Interviewer: The target is an anti-sigma factor antagonist from the Terrabacteria group: MAQQMTETSVRPVDNAASVIDILGEITARSEEQLMEAYARASGAETRVVILNFVRLDYMNSGGIGLLVTMLVRANRQKQKLCVYGLNEHYRQIFELTRLDEAIAIYDDEPAAVAGAKAS

The starting binder is a nanobody, numbered sequentially along its chain: EVQLVESGGGLVQAGGSLRLFCAASGFTVRDVATAWLRQAPGKRREWVALILSDGDTDYAKSVKDRFTISRDNAKNTVSLQMNSLKPEDTAIYFCAKFDFGDDSFPFSWGQGTQVTVSS

In silico complex, binder last:
């Protein structure tokens, strides 16, 4: 059974912010890997969790559901969830669904780190 | 084929209550995040309430403690109980689910149901 659908890595970028790098796909099958990455990114002092979608190939409705799950958990922990690296297709999905209202979209990692702290 | 049919809208006086229903077919409401959004005249569509696959919920600040989203997995429906209605709650209310993210439209919603709150 192939396990190449979703790969994640977690990088702290300062004391209050962590980046989750995502490669491949986000679908319902990604739940364990994605939520485990969130748990590793979400320390006691973490106020910002940033999703890096530069290497995202594909995401479906089940995957979007996982992002909404992460958003709800981040909100309860008083964390902000934001993203960068969305291609035009997925940026439009965020805009049409109004996910961009809850999950801020940035152009790159420095912008995401700076923007999330300002909001 | 995915379909969502909203119902239960109408005219109600301020302070009153309404319950909206969303009948879903072509997918299982338990397996995905579903949501209620609304669009008031001249405004962008905004998030109202959502329910996650695990049953967790989240609400827009303007409706928290007045609205309750719930679902009936046996009937494959999602509902929105709206209490203490205010004129600013006047809008078309849409039920949505997050889409497959592939060749599909990013999410699906119905035609909406009008809620009008008079003072």

Designer: All structures and outcomes here come from comparing computed predictions of the interface, not from measurements.

Interviewer: What happens in the first round, with tyrosine in place of the binder's Gly101?

Designer: This CDR3 glycine only grazes the target's Asn60 and Ser61. Predicted affinity is lower with tyrosine, so glycine stays. The variant cannot be placed reliably, perhaps because the loop needs a small or flexible residue here.

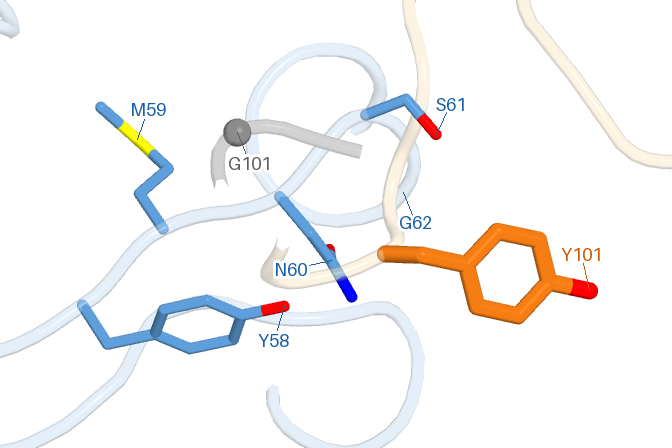
Tyrosine in place of Gly101, overlaid on the earlier pose near target Asn60, Ser61 and Gly62, with the old residue gray, the new orange and the target blue. Dashes in these pictures mark polar contacts in a single prediction; a bond that most other predictions lack is treated as absent in the text.

Interviewer: And lysine in place of Asp56, in CDR2?

Designer: The aspartate forms a salt bridge with target Arg76. Lysine lowers predicted affinity and is dropped. No dependable pose emerges, but repulsion from the target's Arg73 and Arg76 is a plausible cause.

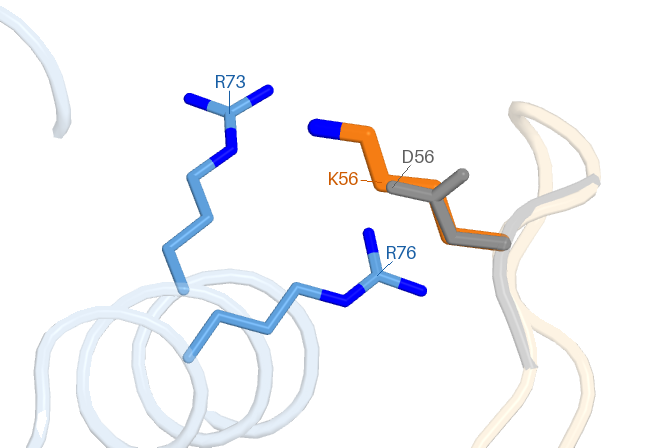
Lysine in place of Asp56, overlaid on the earlier pose beside target Arg73 and Arg76.

Interviewer: What about tryptophan in place of Phe107?

Designer: This CDR3 ring rests against target Thr97. Predicted affinity is lower, so the starting sequence remains the best design so far. The variant's placement is uncertain, though the larger ring may simply not fit.

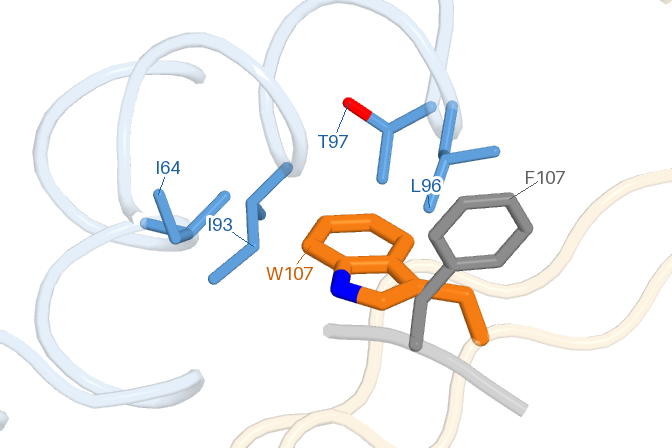
Tryptophan in place of Phe107, with target Ile64, Ile93, Leu96 and Thr97.

Interviewer: How does tyrosine in place of the binder's Phe98 fare?

Designer: Phe98, in CDR3, lies against target Ile64 and Val68. Predicted affinity is higher, and the change is kept. Tyr98 contacts target Thr97 and hydrogen bonds to its backbone, while the binder's Phe100 takes over Ile64 and Val68 and gains a backbone hydrogen bond with target Gly62. These gains seem to outweigh some lost CDR2 contacts, including the salt bridge from Asp54 to target Arg73.

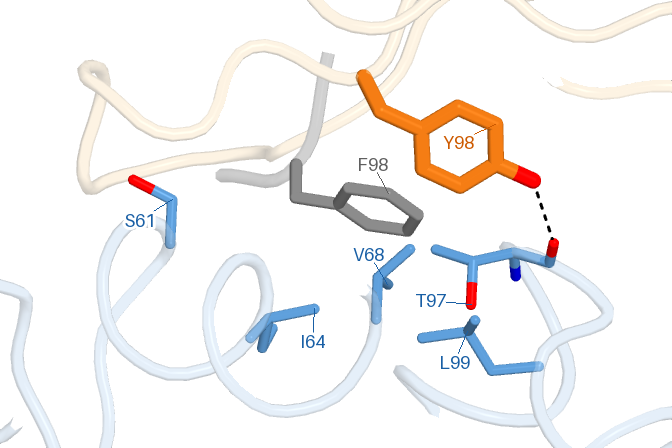
Tyrosine in place of Phe98, with target Ile64, Val68, Thr97 and Leu99.

Interviewer: And tyrosine in place of Phe100, in the same loop?

Designer: Phe100 covers target Ser61, Ile64, Gly65 and Val68, and its backbone bonds to Ser61 and Gly62. Against the best design so far, predicted affinity is lower, so phenylalanine stays. Tyrosine retains only the Gly65 contact. Its hydroxyl probably suits this largely nonpolar helix face poorly.

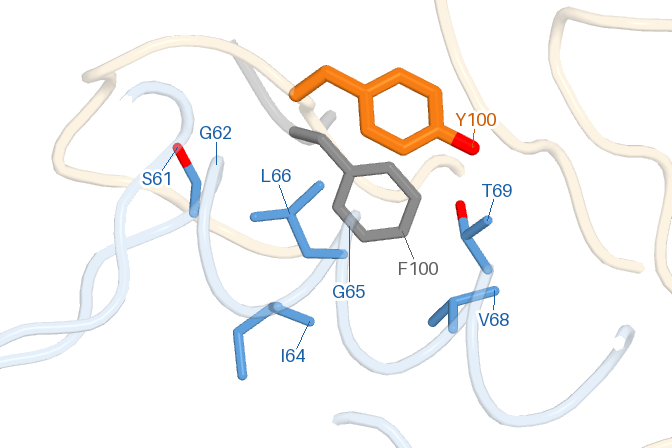
Tyrosine in place of Phe100, with target Ser61, Ile64, Gly65 and Val68.

Interviewer: The next round combines valine in place of Ala33, alanine in place of Asp58 and aspartate in place of Pro106. What follows?

Designer: Ala33, in CDR1, has no consistent target contact. Asp58, in CDR2, touches target Val72 and hydrogen bonds to Asn75, while Pro106, in CDR3, brushes target Ser61. Together the changes give higher predicted affinity, and all three carry forward. Ala58 sits against Val72 and Asn75, and the backbone of the binder's Tyr59 gains a hydrogen bond to Asn75, though framework Trp47 loses one to target Glu101. Neither Val33 nor Asp106 engages the target steadily. CDR2 may fit better, but this round alone cannot assign credit.

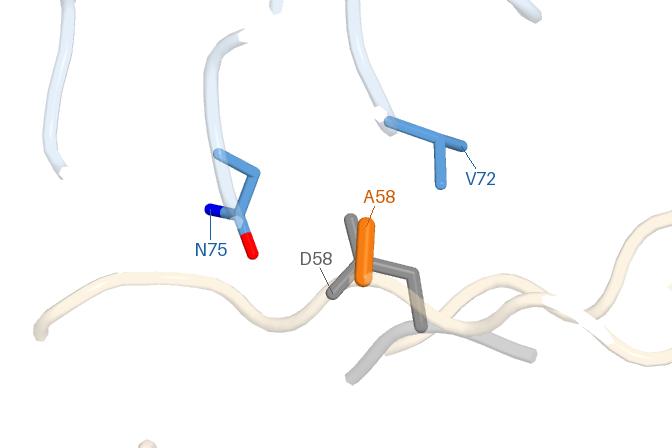
Alanine in place of Asp58, with target Val72 and Asn75.

Interviewer: What if the binder goes back to phenylalanine in place of Tyr98?

Designer: The tyrosine bonds to the backbone of target Thr97 and touches both Thr97 and Leu99. Reverting lowers predicted affinity, so Tyr98 stays. Phenylalanine still reaches Thr97 but loses the bond and the Leu99 contact. The hydroxyl appears to be worth more than the framework contacts gained with target Glu101.

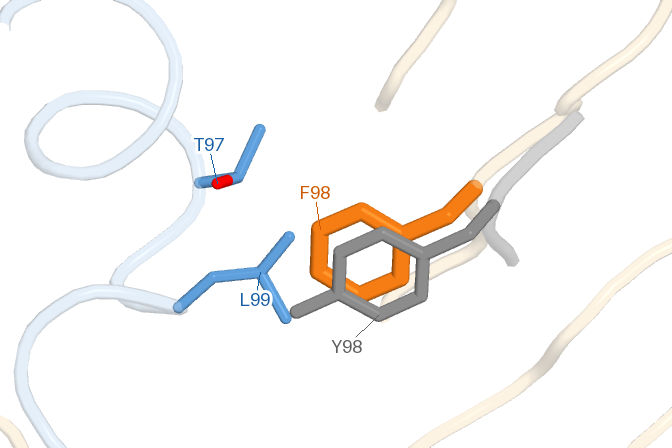
Phenylalanine in place of Tyr98, with target Thr97 and Leu99.

Interviewer: And back to aspartate in place of Ala58?

Designer: The alanine nestles against target Val72 and Asn75. Predicted affinity is lower with aspartate, and alanine is retained. Aspartate keeps both contacts and adds a hydrogen bond to Asn75, but the binder's Tyr59 loses its own. This isolates a benefit of alanine, probably because a small side chain lets the neighboring backbone approach the helix.

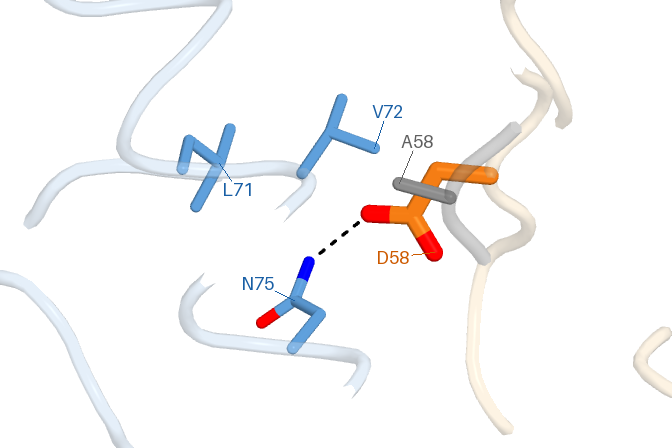
Aspartate in place of Ala58, with target Leu71, Val72 and Asn75.

Interviewer: What does threonine in place of Phe100 do?

Designer: The ring spans target Ser61, Ile64, Gly65 and Val68. Predicted affinity is far lower, and the change is discarded. There is no reliable pose to inspect. A glycine in a helix leaves a shallow hollow, which a ring can likely cover better than a short, polar side chain.

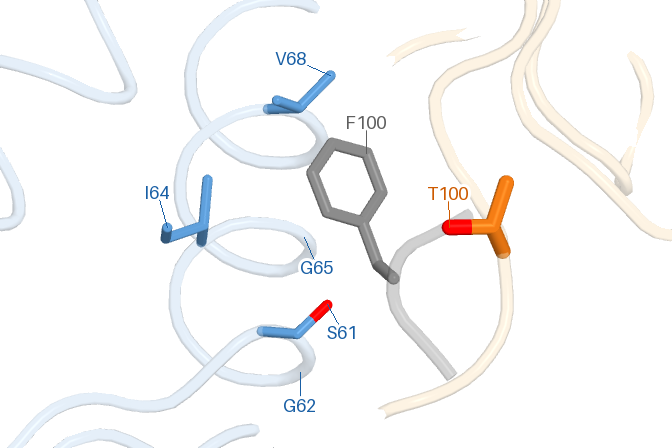
Threonine in place of Phe100, overlaid on the earlier pose by target Ser61, Ile64, Gly65 and Val68.

Interviewer: How about leucine in place of Phe105?

Designer: This CDR3 ring contacts target Ile64, Ile93 and Thr97. With leucine, predicted affinity is higher, making this the best design so far. Leu105 touches only Thr97, but the binder's Gly101 gains a backbone-to-backbone hydrogen bond with target Gly62. Less bulk may let the loop settle more favorably.

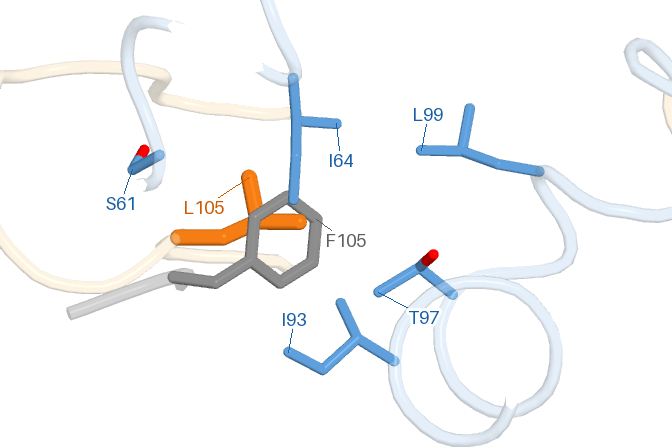
Leucine in place of Phe105, with target Ile64, Ile93 and Thr97.

Interviewer: And alanine in place of the binder's Thr28?

Designer: That CDR1 residue makes no lasting contact with the target. Predicted affinity is essentially unchanged, and threonine stays. Alanine makes no lasting contact either, which probably explains the result.

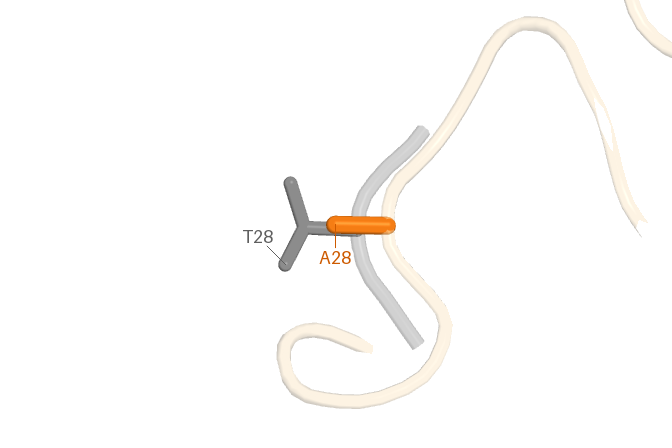
Alanine in place of Thr28, with no target residue near enough to draw.

Interviewer: What comes of valine in place of Thr57, histidine in place of Ala58 and tyrosine in place of Asp102 together?

Designer: In CDR2, Thr57 skims target Val72, and Ala58 meets Val72 and Asn75. In CDR3, Asp102 lightly touches target Ala28 and Asn60. This combination has much lower predicted affinity and is set aside. The binder shifts: Val57 still skims Val72, His58 hydrogen bonds to Asn75, and the Tyr102 backbone bonds to target Ser61. The binder's Tyr59 and Gly101 lose their backbone bonds to Asn75 and Ser61, respectively. Bulk at position 58 could contribute, but the changes cannot be separated.

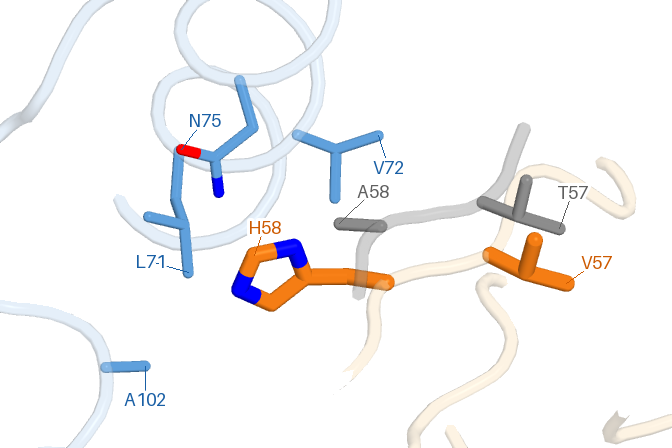
Histidine in place of Ala58 and valine in place of Thr57, with target Leu71, Val72 and Asn75.

Interviewer: With Leu105 now present, what about aspartate in place of Ala58?

Designer: Alanine still lies against target Val72 and Asn75. Predicted affinity is again lower, so it stays. Aspartate bonds to Asn75 but leaves Val72, and the binder loses the backbone bonds made by Tyr59 and Gly101. As before, a side-chain hydrogen bond seems a poor trade for a close backbone fit.

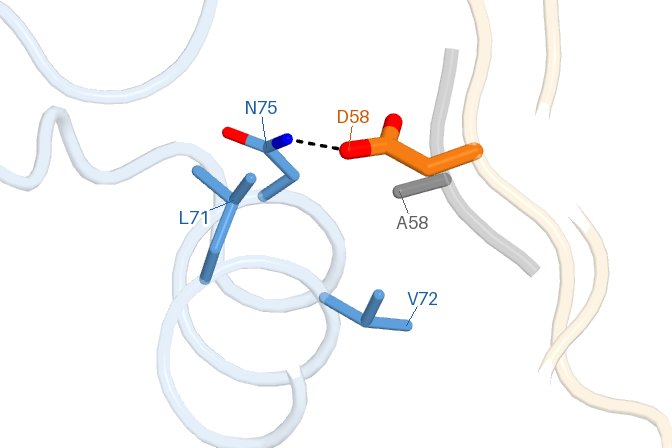
Aspartate in place of Ala58, beside target Leu71, Val72 and Asn75.

Interviewer: And next door in CDR2, histidine in place of Tyr59?

Designer: Tyr59 hydrogen bonds to target Asn75 through its backbone. Predicted affinity holds about level, and tyrosine is retained. Histidine makes the same bond, suggesting that the backbone matters more here than which ring is attached.

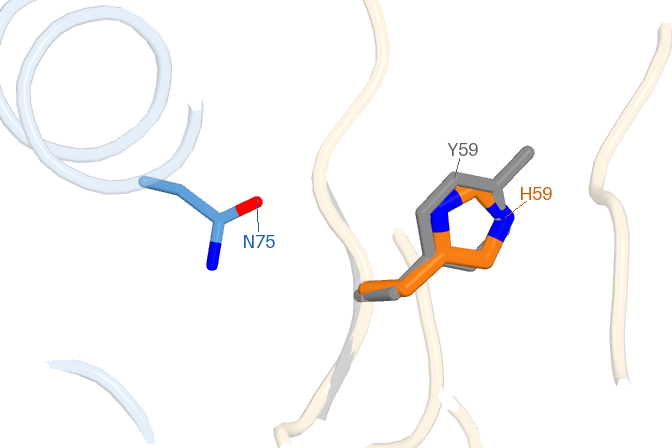
Histidine in place of Tyr59, with target Asn75.

Interviewer: Suppose CDR3 takes glutamine in place of Phe100, histidine in place of Gly101 and asparagine in place of Asp103?

Designer: Phe100 covers the target helix from Ser61 to Val68. The Gly101 backbone bonds to target Ser61 and Gly62, and the Asp103 backbone to Ser61. Predicted affinity is far lower, and none of the changes is kept. The variant has no trustworthy pose. Earlier single changes make the loss of the ring and of the glycine plausible causes, but each change's share is unknown.

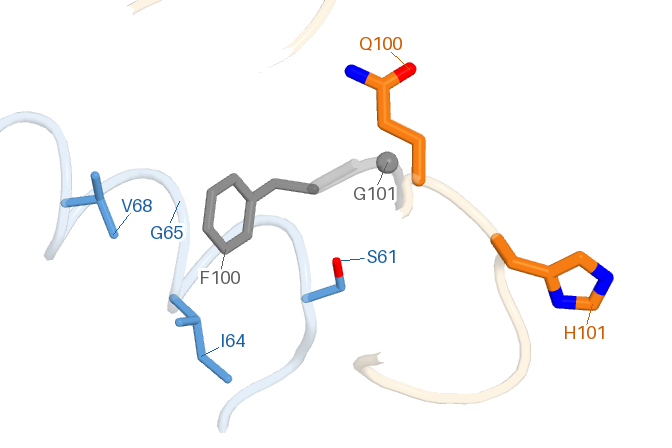
Glutamine in place of Phe100 and histidine in place of Gly101, overlaid on the earlier pose by target Ser61, Ile64, Gly65 and Val68.

Interviewer: What about serine in place of Ala58, tryptophan in place of Tyr98 and leucine in place of Gly101?

Designer: Ala58 contacts target Val72 and Asn75, Tyr98 engages target Thr97 and Leu99, and Gly101 bonds to target Ser61 and Gly62. The result is much lower predicted affinity, so the best design so far stands. With no clear placement, contacts cannot explain it. Crowding in CDR3 or the missing tyrosine hydroxyl might contribute.

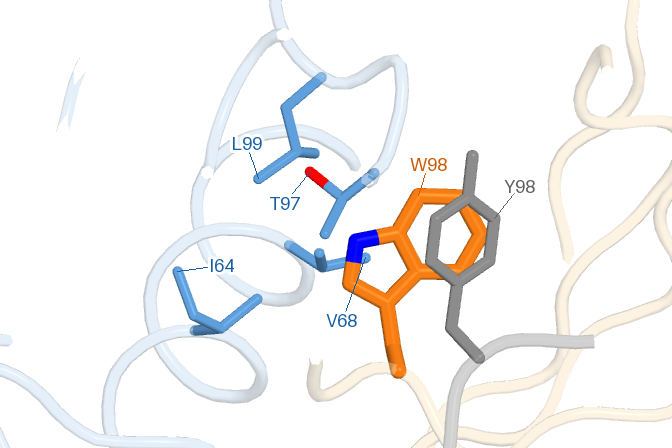
Tryptophan in place of Tyr98, with target Ile64, Val68, Thr97 and Leu99.

Interviewer: And leucine in place of Asp56?

Designer: The aspartate still forms its salt bridge with target Arg76. Predicted affinity is about the same, and Asp56 stays. Leucine only brushes target Val72 and Arg76, while the backbone of the binder's Thr57 gains a bond to Arg76 and the CDR3 backbone bonds rearrange. The salt bridge therefore looks dispensable, and lysine's earlier penalty may have come from its positive charge.

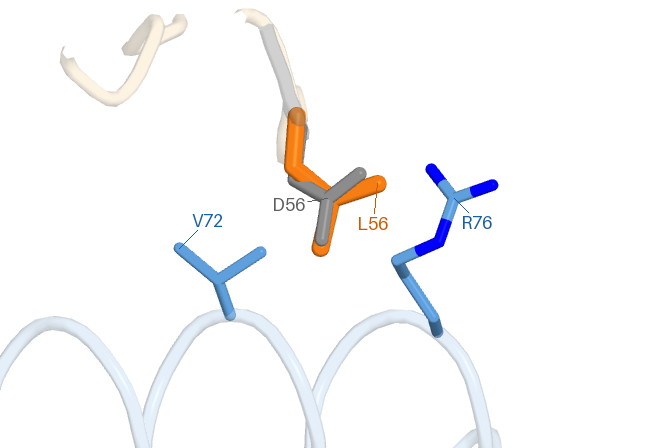
Leucine in place of Asp56, with target Val72 and Arg76.

Interviewer: Which design is best overall?

Designer: The one carrying Val33, Ala58, Tyr98, Leu105 and Asp106. Its predicted affinity is far higher than the starting design's, though confidence in the modelled interface is only moderate.

Its sequence is: EVQLVESGGGLVQAGGSLRLFCAASGFTVRDVVTAWLRQAPGKRREWVALILSDGDTAYAKSVKDRFTISRDNAKNTVSLQMNSLKPEDTAIYFCAKYDFGDDSLDFSWGQGTQVTVSS

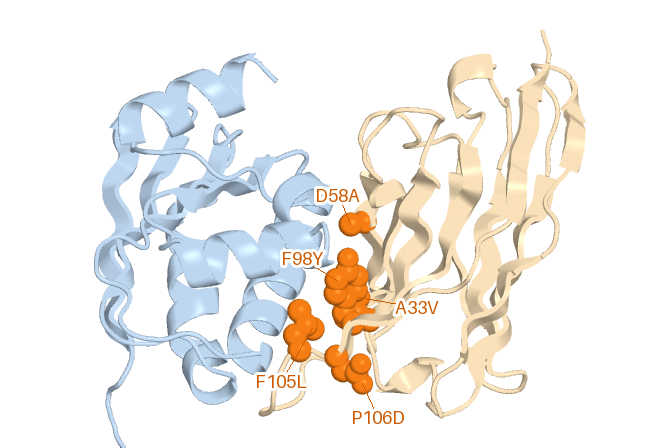
The whole final complex, with the target pale blue, the binder pale orange and the side chains that differ from the start as orange spheres.

Interviewer: So what does this target want from a binder?

Designer: The predictions favor a CDR3 with phenylalanine at 100 to cover the target's Ile64, Gly65 and Val68, and tyrosine at 98 to bond to the backbone of target Thr97. They favor glycine at 101, whose backbone meets target Ser61 and Gly62. Beside Thr97, they prefer leucine to phenylalanine at binder position 105, and phenylalanine to tryptophan at 107.

In CDR2, they favor alanine at 58, which appears to let the backbone at 59 reach target Asn75, while Leu50 and Leu52 lie against target Val72. The framework also takes part, with Leu37 and Arg45 against target Arg98 and Trp47 against target Glu101 and Ala102, although those binder positions are untested, as are 50 and 52. Binder positions 28, 56 and 59 show some latitude, and the separate value of Val33 and Asp106 is unknown.

The predictions argue against a positive charge at binder position 56, aspartate at 58, polar replacements at 100 and bulk at 101. Where a new side-chain hydrogen bond displaces the backbone's bond to target Asn75, they favor keeping the backbone bond.